The target is an SCP2 sterol-binding domain-containing protein from Streptomyces.

Target sequence: MALAETMKALQNKFNPSAAVGQDVTLGFDVLDEQAGGGKDYCLVIKDGSCDLREGRPPKPTCRFTMGSGLLEQIVAGRTDVAKEYKRNNVQARGDLAMLVKFGEFFPA

Starting nanobody, numbered sequentially along the chain: QVQLQESGGGLVQAGGSLRLSCAKSGRFRGIRHMGWFRQAPGKEREFVAAISKRDGSTNYADSVKGRFTILRDKGMNTAYLQMNSLEPEDTAVYYCAAGPREFTTEEYVLFWGQGTQVTVSS

Predicted starting complex, target first:
């Protein structure tokens, strides 16, 4: 699955009710499976909406770093970002409450 | 979590040499690059050099090309910066950096060391 399609699938799982009154930006630094390259995306979550953008936001609420295959597993509901953070398969920088909020924004 | 520890800083006369070391410990399998930045008093932190784990390829700031050499051991548990022909303008705190992608700016640096002072006297 192409990475853009995986990110779109994540966006499509968004729960608007979980984001009433929210104003957060989630950054995704997604590492390709081949070597040291990757691609940046962000989800801008504001007042019940979720906007998917390409690019690296300068000051996200939280930035997640992970491999593309793991992102696919998270989007598929086979694991979650908080679990994989505890396993050292995801790095997270910023407001770590977003590890829990992620599952509220994007329920399995 | 990854920790980076620098050593080898100090005071040296202009024209002299120093070798910095950075030991990487802890766990995150996505670390594919290590390197060095430096920060002189009153200036922003700037890129110095970086090396790839996969193929050992290197990148250098123009200001240090030909004078500094970045090296690593095979597993990239340690990176080194050999600094020759040092000038007073090289005086700075030198920071070890590590991250998953090639970097020439701080954007893709995921982990930083605490820094080691290098002072070059005239």
């Amino acid at each position: 699955m192409a990475l853009a399609e995986t990110m779109k699938a994540l966006q499509n799982k968004f729960n608007p009710s979980a984001a009433v009154g929210q104003d957060v930006t989630l950054g995704f630094d997604v590492l390709d499976e081949q070597a040291g390259g990757g691609k940046d995306y962000c989800l801008v979550i504001k007042d019940g909406s979720c906007d998917l953008r390409e690019g690296r936001p300068p000051k996200p609420t939280c930035r997640f770093t992970m491999g593309s295959g793991l992102l696919e597993q998270i989007v598929a509901g086979r694991t979650d970002v908080a679990k994989e953070y505890k396993r050292n398969n995801v790095q997270a920088r910023g407001d770590l409450a977003m590890l829990v909020k992620f599952g509220e924004f994007f329920p399995a | 979590q990854v920790q980076l520890q620098e050593s080898g800083g100090g005071l040296v006369q202009a024209g002299g040499s120093l070798r910095l070391s950075c030991a990487k410990s802890g766990r995150f399998r996505g670390i594919r690059h290590m390197g060095w930045f430096r920060q002189a008093p009153g200036k922003e932190r700037e890129f110095v050099a970086a090396i790839s784990k996969r193929d050992g390829s290197t990148n250098y700031a123009d200001s240090v090309k030909g004078r500094f050499t970045i090296l690593r051991d095979k597993g990239m548990n340690t990176a080194y910066l050999q600094m020759n022909s040092l000038e007073p303008e090289d005086t700075a705190v030198y920071y070890c950096a590590a991250g998953p992608r090639e970097f020439t700016t701080e954007e893709y640096v995921l982990f930083w060391g605490q820094g080691t002072q290098v002072t070059v006297s005239s």

All structures and effects on binding here are computed, and none has been tested experimentally.

## Design 1: F28A

F28A is predicted to be unfavorable for binding. It trims an aromatic side chain in CDR1 to a methyl group. Neither the starting nanobody nor this variant settles into a reliable pose, so no particular contact can be blamed.

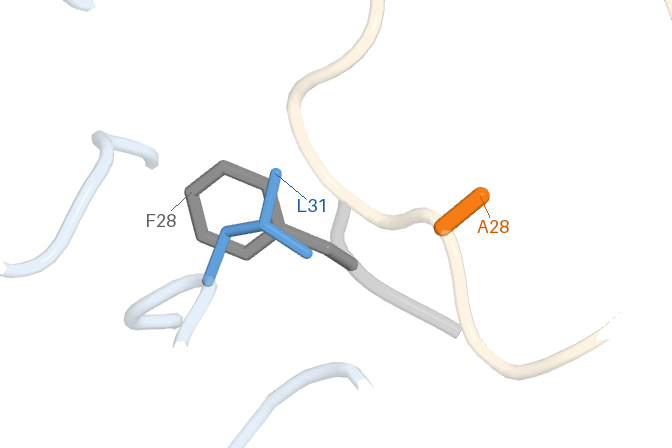
F28A near target Leu31, with the old binder laid onto the new pose, the old side chain in gray, the new one in orange and the target in blue. These views use one predicted model apiece and draw its polar contacts as dashes; only those that persist from model to model count as bonds in the text.

## Design 2: F28Y

Compared with the starting nanobody, F28Y is predicted to reduce affinity. Tyrosine keeps the ring and adds a hydroxyl, but the docking remains too uncertain to explain the loss. Phe28 stays.

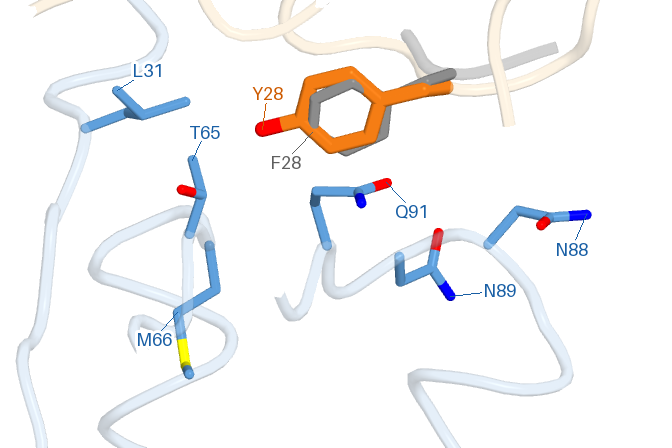
F28Y with target Leu31, Thr65, Met66, Asn88, Asn89 and Gln91.

## Design 3: L110G

Let's talk about L110G, which is expected to hurt binding. Glycine removes a hydrophobic side chain from CDR3 and may loosen the loop, though there is still no dependable pose to check that against. Leu110 stays.

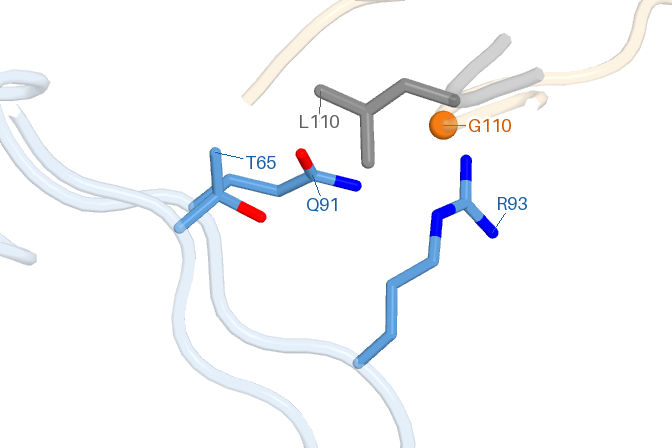
L110G with target Thr65, Gln91 and Arg93.

## Design 4: S52D

In the models, S52D appears to boost binding. The nanobody now has a credible pose, yet its new Asp52 in CDR2 makes no lasting contact with the target. The benefit may be indirect, perhaps through the shape of the loop. This becomes the best design so far.

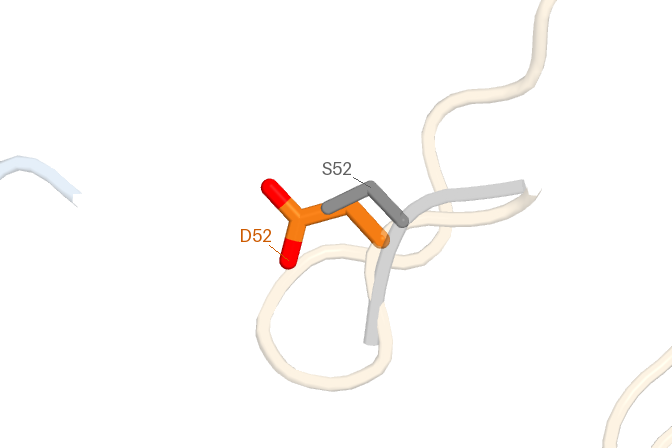
S52D, with no target residue close enough to be drawn.

## Design 5: G30Y

G30Y is predicted to be strongly favorable for binding. Gly30 in CDR1 had no stable contact, whereas Tyr30 lies against the target's Leu31, Glu33, Met66 and Gly67 and hydrogen-bonds to Glu33. The binder's Leu110 also comes to rest on target Thr65.

Tyrosine seems well suited to this mixed patch, with a ring to cover nonpolar surface and a hydroxyl that can pair with an acidic side chain. The best design so far is now S52D+G30Y.

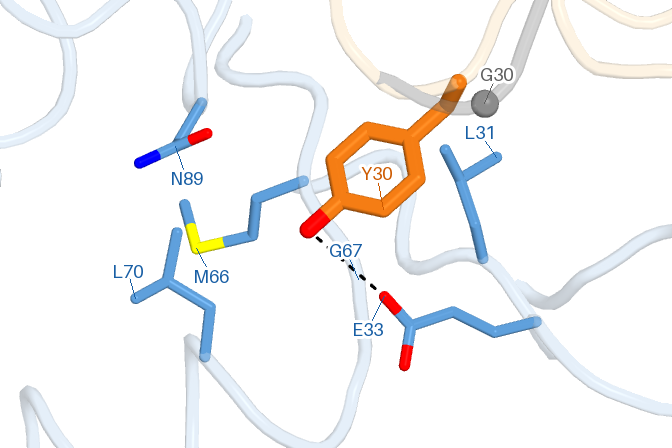
G30Y with target Leu31, Glu33, Met66 and Gly67.

## Design 6: R54K

Relative to the best design so far, R54K is predicted to preserve affinity. Arg54 in CDR2 hydrogen-bonds to the backbone of target Gln34, which lysine only grazes. Meanwhile, the binder's Tyr108 picks up a hydrogen bond to target Asp40. The changes may offset each other, or both may be minor. With no clear gain, Arg54 stays.

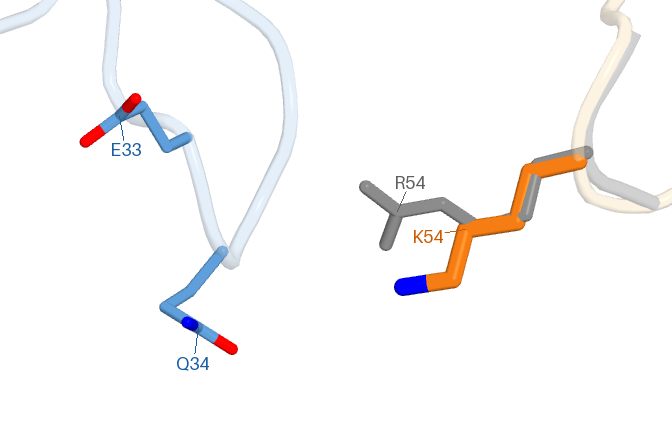
R54K with target Glu33 and Gln34.

## Design 7: Y108F

Next is Y108F, which makes little difference to predicted binding. Either ring at this CDR3 position sits against target Arg56, suggesting that the aromatic surface does the work and the hydroxyl is dispensable. The swap is not carried forward.

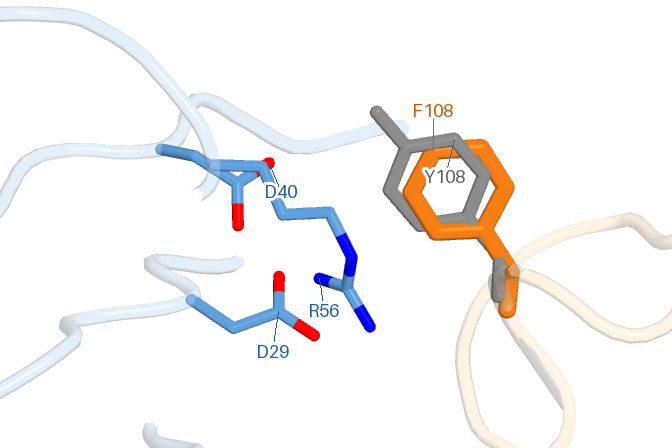
Y108F with target Asp29, Asp40 and Arg56.

## Design 8: Y30F

By the computed estimate, Y30F compromises binding. Phenylalanine still covers the target's Leu31, Glu33 and Gly67, but loses the hydrogen bond to Glu33 and the contact with Met66. Removing a hydroxyl was tolerated at binder position 108, but here the hydroxyl appears to have a useful partner. Tyr30 stays.

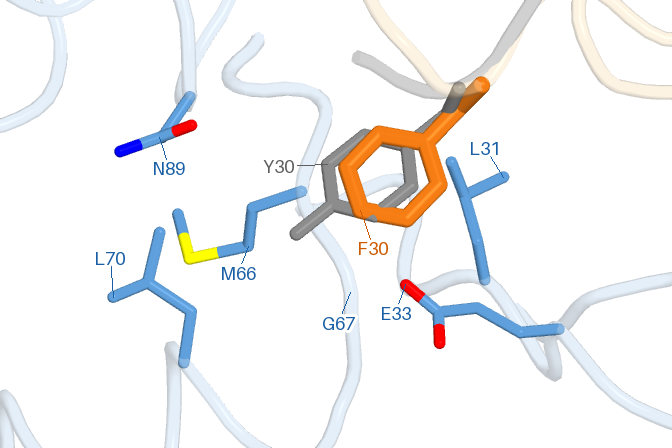
Y30F with target Leu31, Glu33, Met66 and Gly67.

## Design 9: R101V

R101V is predicted to be strongly unfavorable for binding. Arg101 in CDR3 forms salt bridges with the target's Asp29 and Asp40, lies along Leu31, Gly37 and Gly38, and hydrogen-bonds to the Gly38 backbone. With valine, the complex no longer has a reliable pose.

A short, uncharged side chain can neither reach as far nor pair with the aspartates. Arg101 therefore looks like an anchor, despite the positive charge of target Arg56 nearby, and it stays.

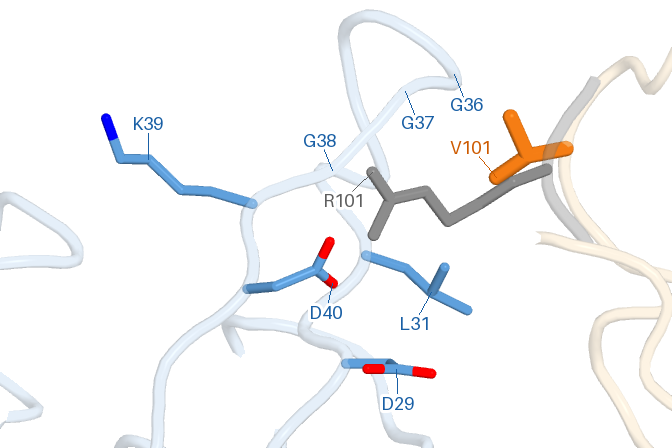
R101V with target Asp29, Leu31, Gly37, Gly38 and Asp40.

## Design 10: R32M

Against the best design so far, R32M is predicted to lower affinity. Arg32 in CDR1 only brushes the target's Ala35 and Gly36, and methionine makes no persistent contact. Elsewhere, the binder's Leu110 gains contact with target Arg93, while Tyr30 loses target Met66. Arginine may help to position the loop, or its charge may suit this acidic part of the target. The swap is dropped.

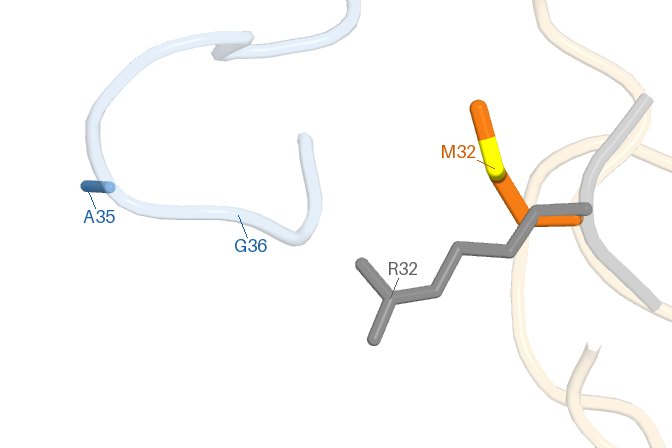
R32M with target Ala35 and Gly36.

## Design 11: R32I

Now take R32I, which is expected to weaken binding. Isoleucine also fails to engage the target, and its neighbors suffer: the binder's Phe28 loses target Val90, Arg29 loses its salt bridge to target Glu33, and Tyr30 loses target Met66. Both hydrophobic replacements disturb CDR1 contacts, which supports an indirect role for Arg32. It stays.

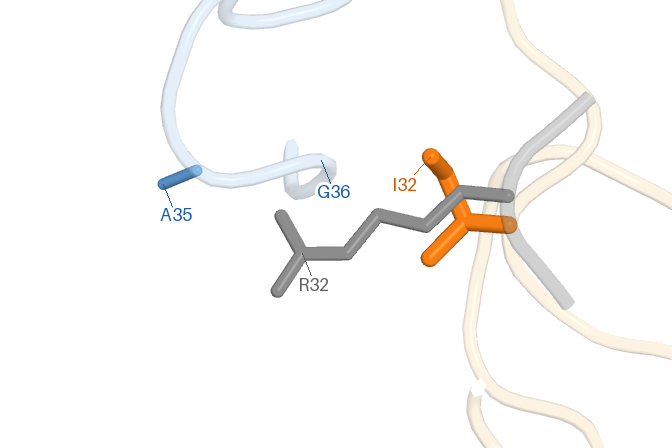
R32I with target Ala35 and Gly36.

## Design 12: Y30W

In the models, Y30W appears to compromise binding. Like phenylalanine, tryptophan keeps the contacts with target Leu31, Glu33 and Gly67 but lacks the Glu33 hydrogen bond and the Met66 contact. Its ring NH could donate a hydrogen bond, but presumably sits in the wrong place. Tyr30 stays, probably favored for the position of its hydroxyl.

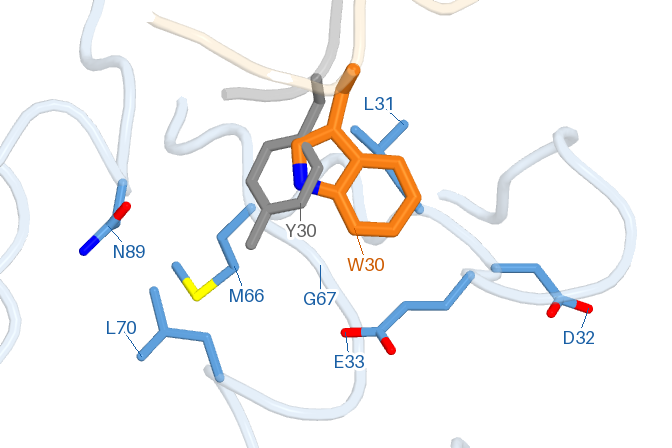
Y30W with target Leu31, Glu33, Met66 and Gly67.

## Design 13: F28W

F28W is predicted to be favorable for binding. Phe28 rested on the target's Thr65, Val90 and Gln91. Trp28 keeps Thr65 and Gln91, trades Val90 for Leu31 and Asn88, and hydrogen-bonds to the Asn88 backbone. The backbone of the binder's Arg27 also bonds to Asn88, and Leu110 gains contact with target Arg93, although Tyr30 gives up target Met66.

The indole probably offers both a broad surface and a well-placed donor. Alanine and tyrosine did worse than phenylalanine here, but they were tried before the nanobody had a settled pose, so the comparison is loose. The best design so far is now S52D+G30Y+F28W.

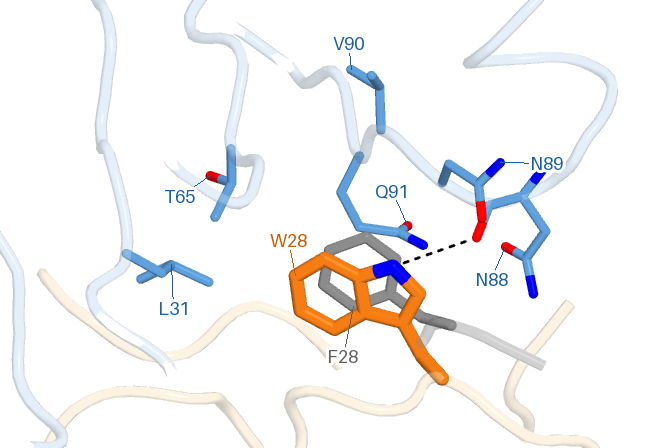
F28W with target Leu31, Thr65, Asn88, Val90 and Gln91.

## Design 14: P100S

Compared with the best design so far, P100S is predicted to reduce affinity. Both residues touch target Leu31 from CDR3. With serine, the binder's Tyr108 gains a hydrogen bond to target Asp40, but Leu110 stops leaning on target Arg93. Proline's rigid, nonpolar ring may hold the loop in shape and suit a leucine neighbor better. Pro100 stays.

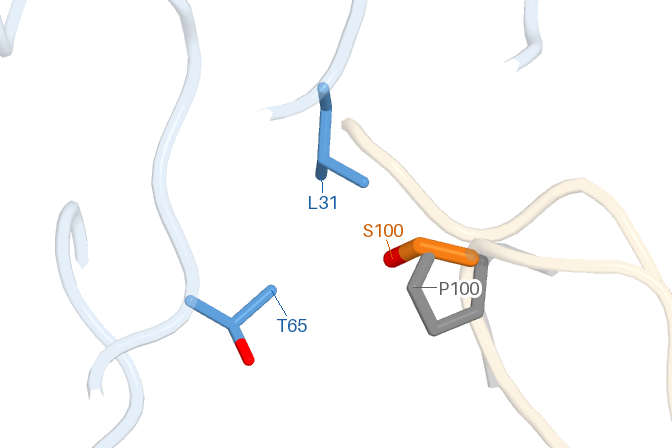
P100S with target Leu31 and Thr65.

## Design 15: R29I

Consider R29I, which is expected to hurt binding. Arg29 in CDR1 forms a salt bridge with target Glu33, while isoleucine finds no regular partner. The neighboring Trp28 also loses its packing against target Asn88. The charge pair likely helps to seat the whole loop, and Arg29 stays.

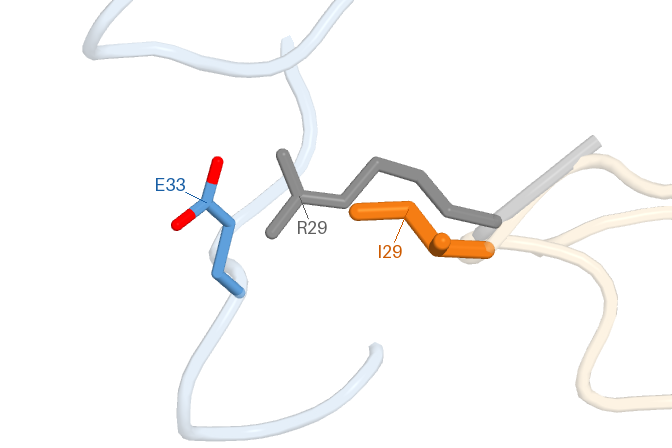
R29I with target Glu33.

## Design 16: R54K

Retried with Trp28 in place, R54K appears neutral in the models. Lysine again replaces the hydrogen bond to the backbone of target Gln34 with a glancing contact. Nothing is gained elsewhere this time, which suggests that the bond contributes little. Arg54 is retained.

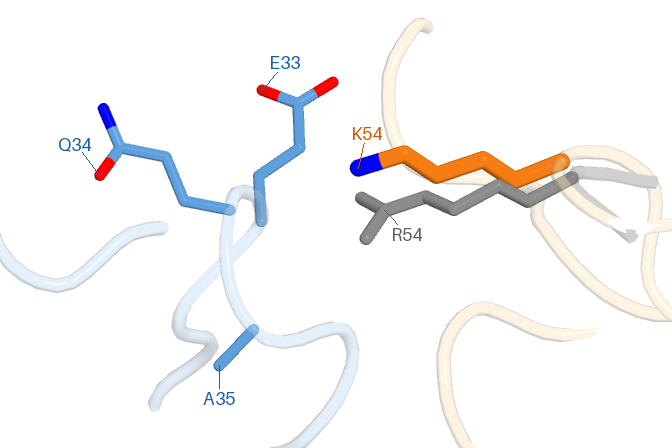
R54K with target Glu33, Gln34 and Ala35.

## Design 17: L110S

L110S is predicted to be strongly unfavorable for binding. Leu110 nestles against the target's Thr65, Gln91 and Arg93, and its backbone hydrogen-bonds to Arg93. Serine gives up these contacts and hydrogen-bonds to Gln91 through both side chain and backbone. The binder's Val109 gains a backbone bond to Arg93, while Arg27 loses its bond to target Asn88.

The new hydrogen bonds do not make up for the losses. Although these target residues are polar, their carbon-rich portions apparently reward hydrophobic bulk, which also fits the earlier result with glycine. Leu110 stays.

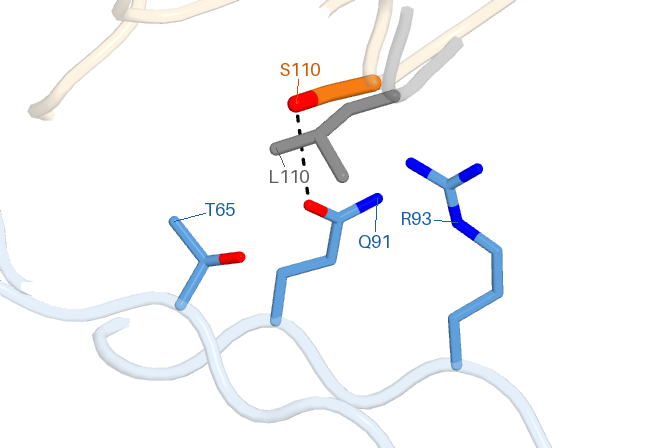
L110S with target Thr65, Gln91 and Arg93.

## What this target wants

The best design overall is S52D+G30Y+F28W, with a confidently modeled interface and much better predicted binding than the starting nanobody.

Final sequence: QVQLQESGGGLVQAGGSLRLSCAKSGRWRYIRHMGWFRQAPGKEREFVAAIDKRDGSTNYADSVKGRFTILRDKGMNTAYLQMNSLEPEDTAVYYCAAGPREFTTEEYVLFWGQGTQVTVSS

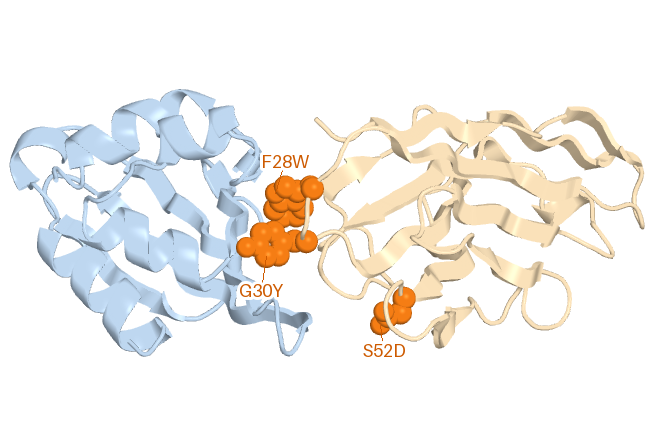
The final complex, with the target in pale blue, the binder in pale orange and the side chains that differ from the start as orange spheres.

The predictions favor an interface carried by CDR1 and CDR3, with binder Trp28, Tyr30, Pro100 and Arg101 gathered around target Leu31. In CDR1, they favor tryptophan at 28 to reach the target's Asn88 backbone, and arginine at 29 and tyrosine at 30 to engage its Glu33.

In CDR3, they favor arginine at 101 for the target's Asp29 and Asp40, proline at 100, and leucine at 110 against its Thr65, Gln91 and Arg93. Binder Arg32 and Asp52 also seem worth keeping despite making little or no direct contact. There is some freedom at 54, which accepts arginine or lysine, and at 108, where tyrosine or phenylalanine can sit on target Arg56.

The models argue against hydrophobic replacements for the binder's arginines at 29, 32 and 101, against shrinking Leu110 or exchanging Pro100 for serine, and against aromatics at 30 that lose the hydrogen bond to target Glu33.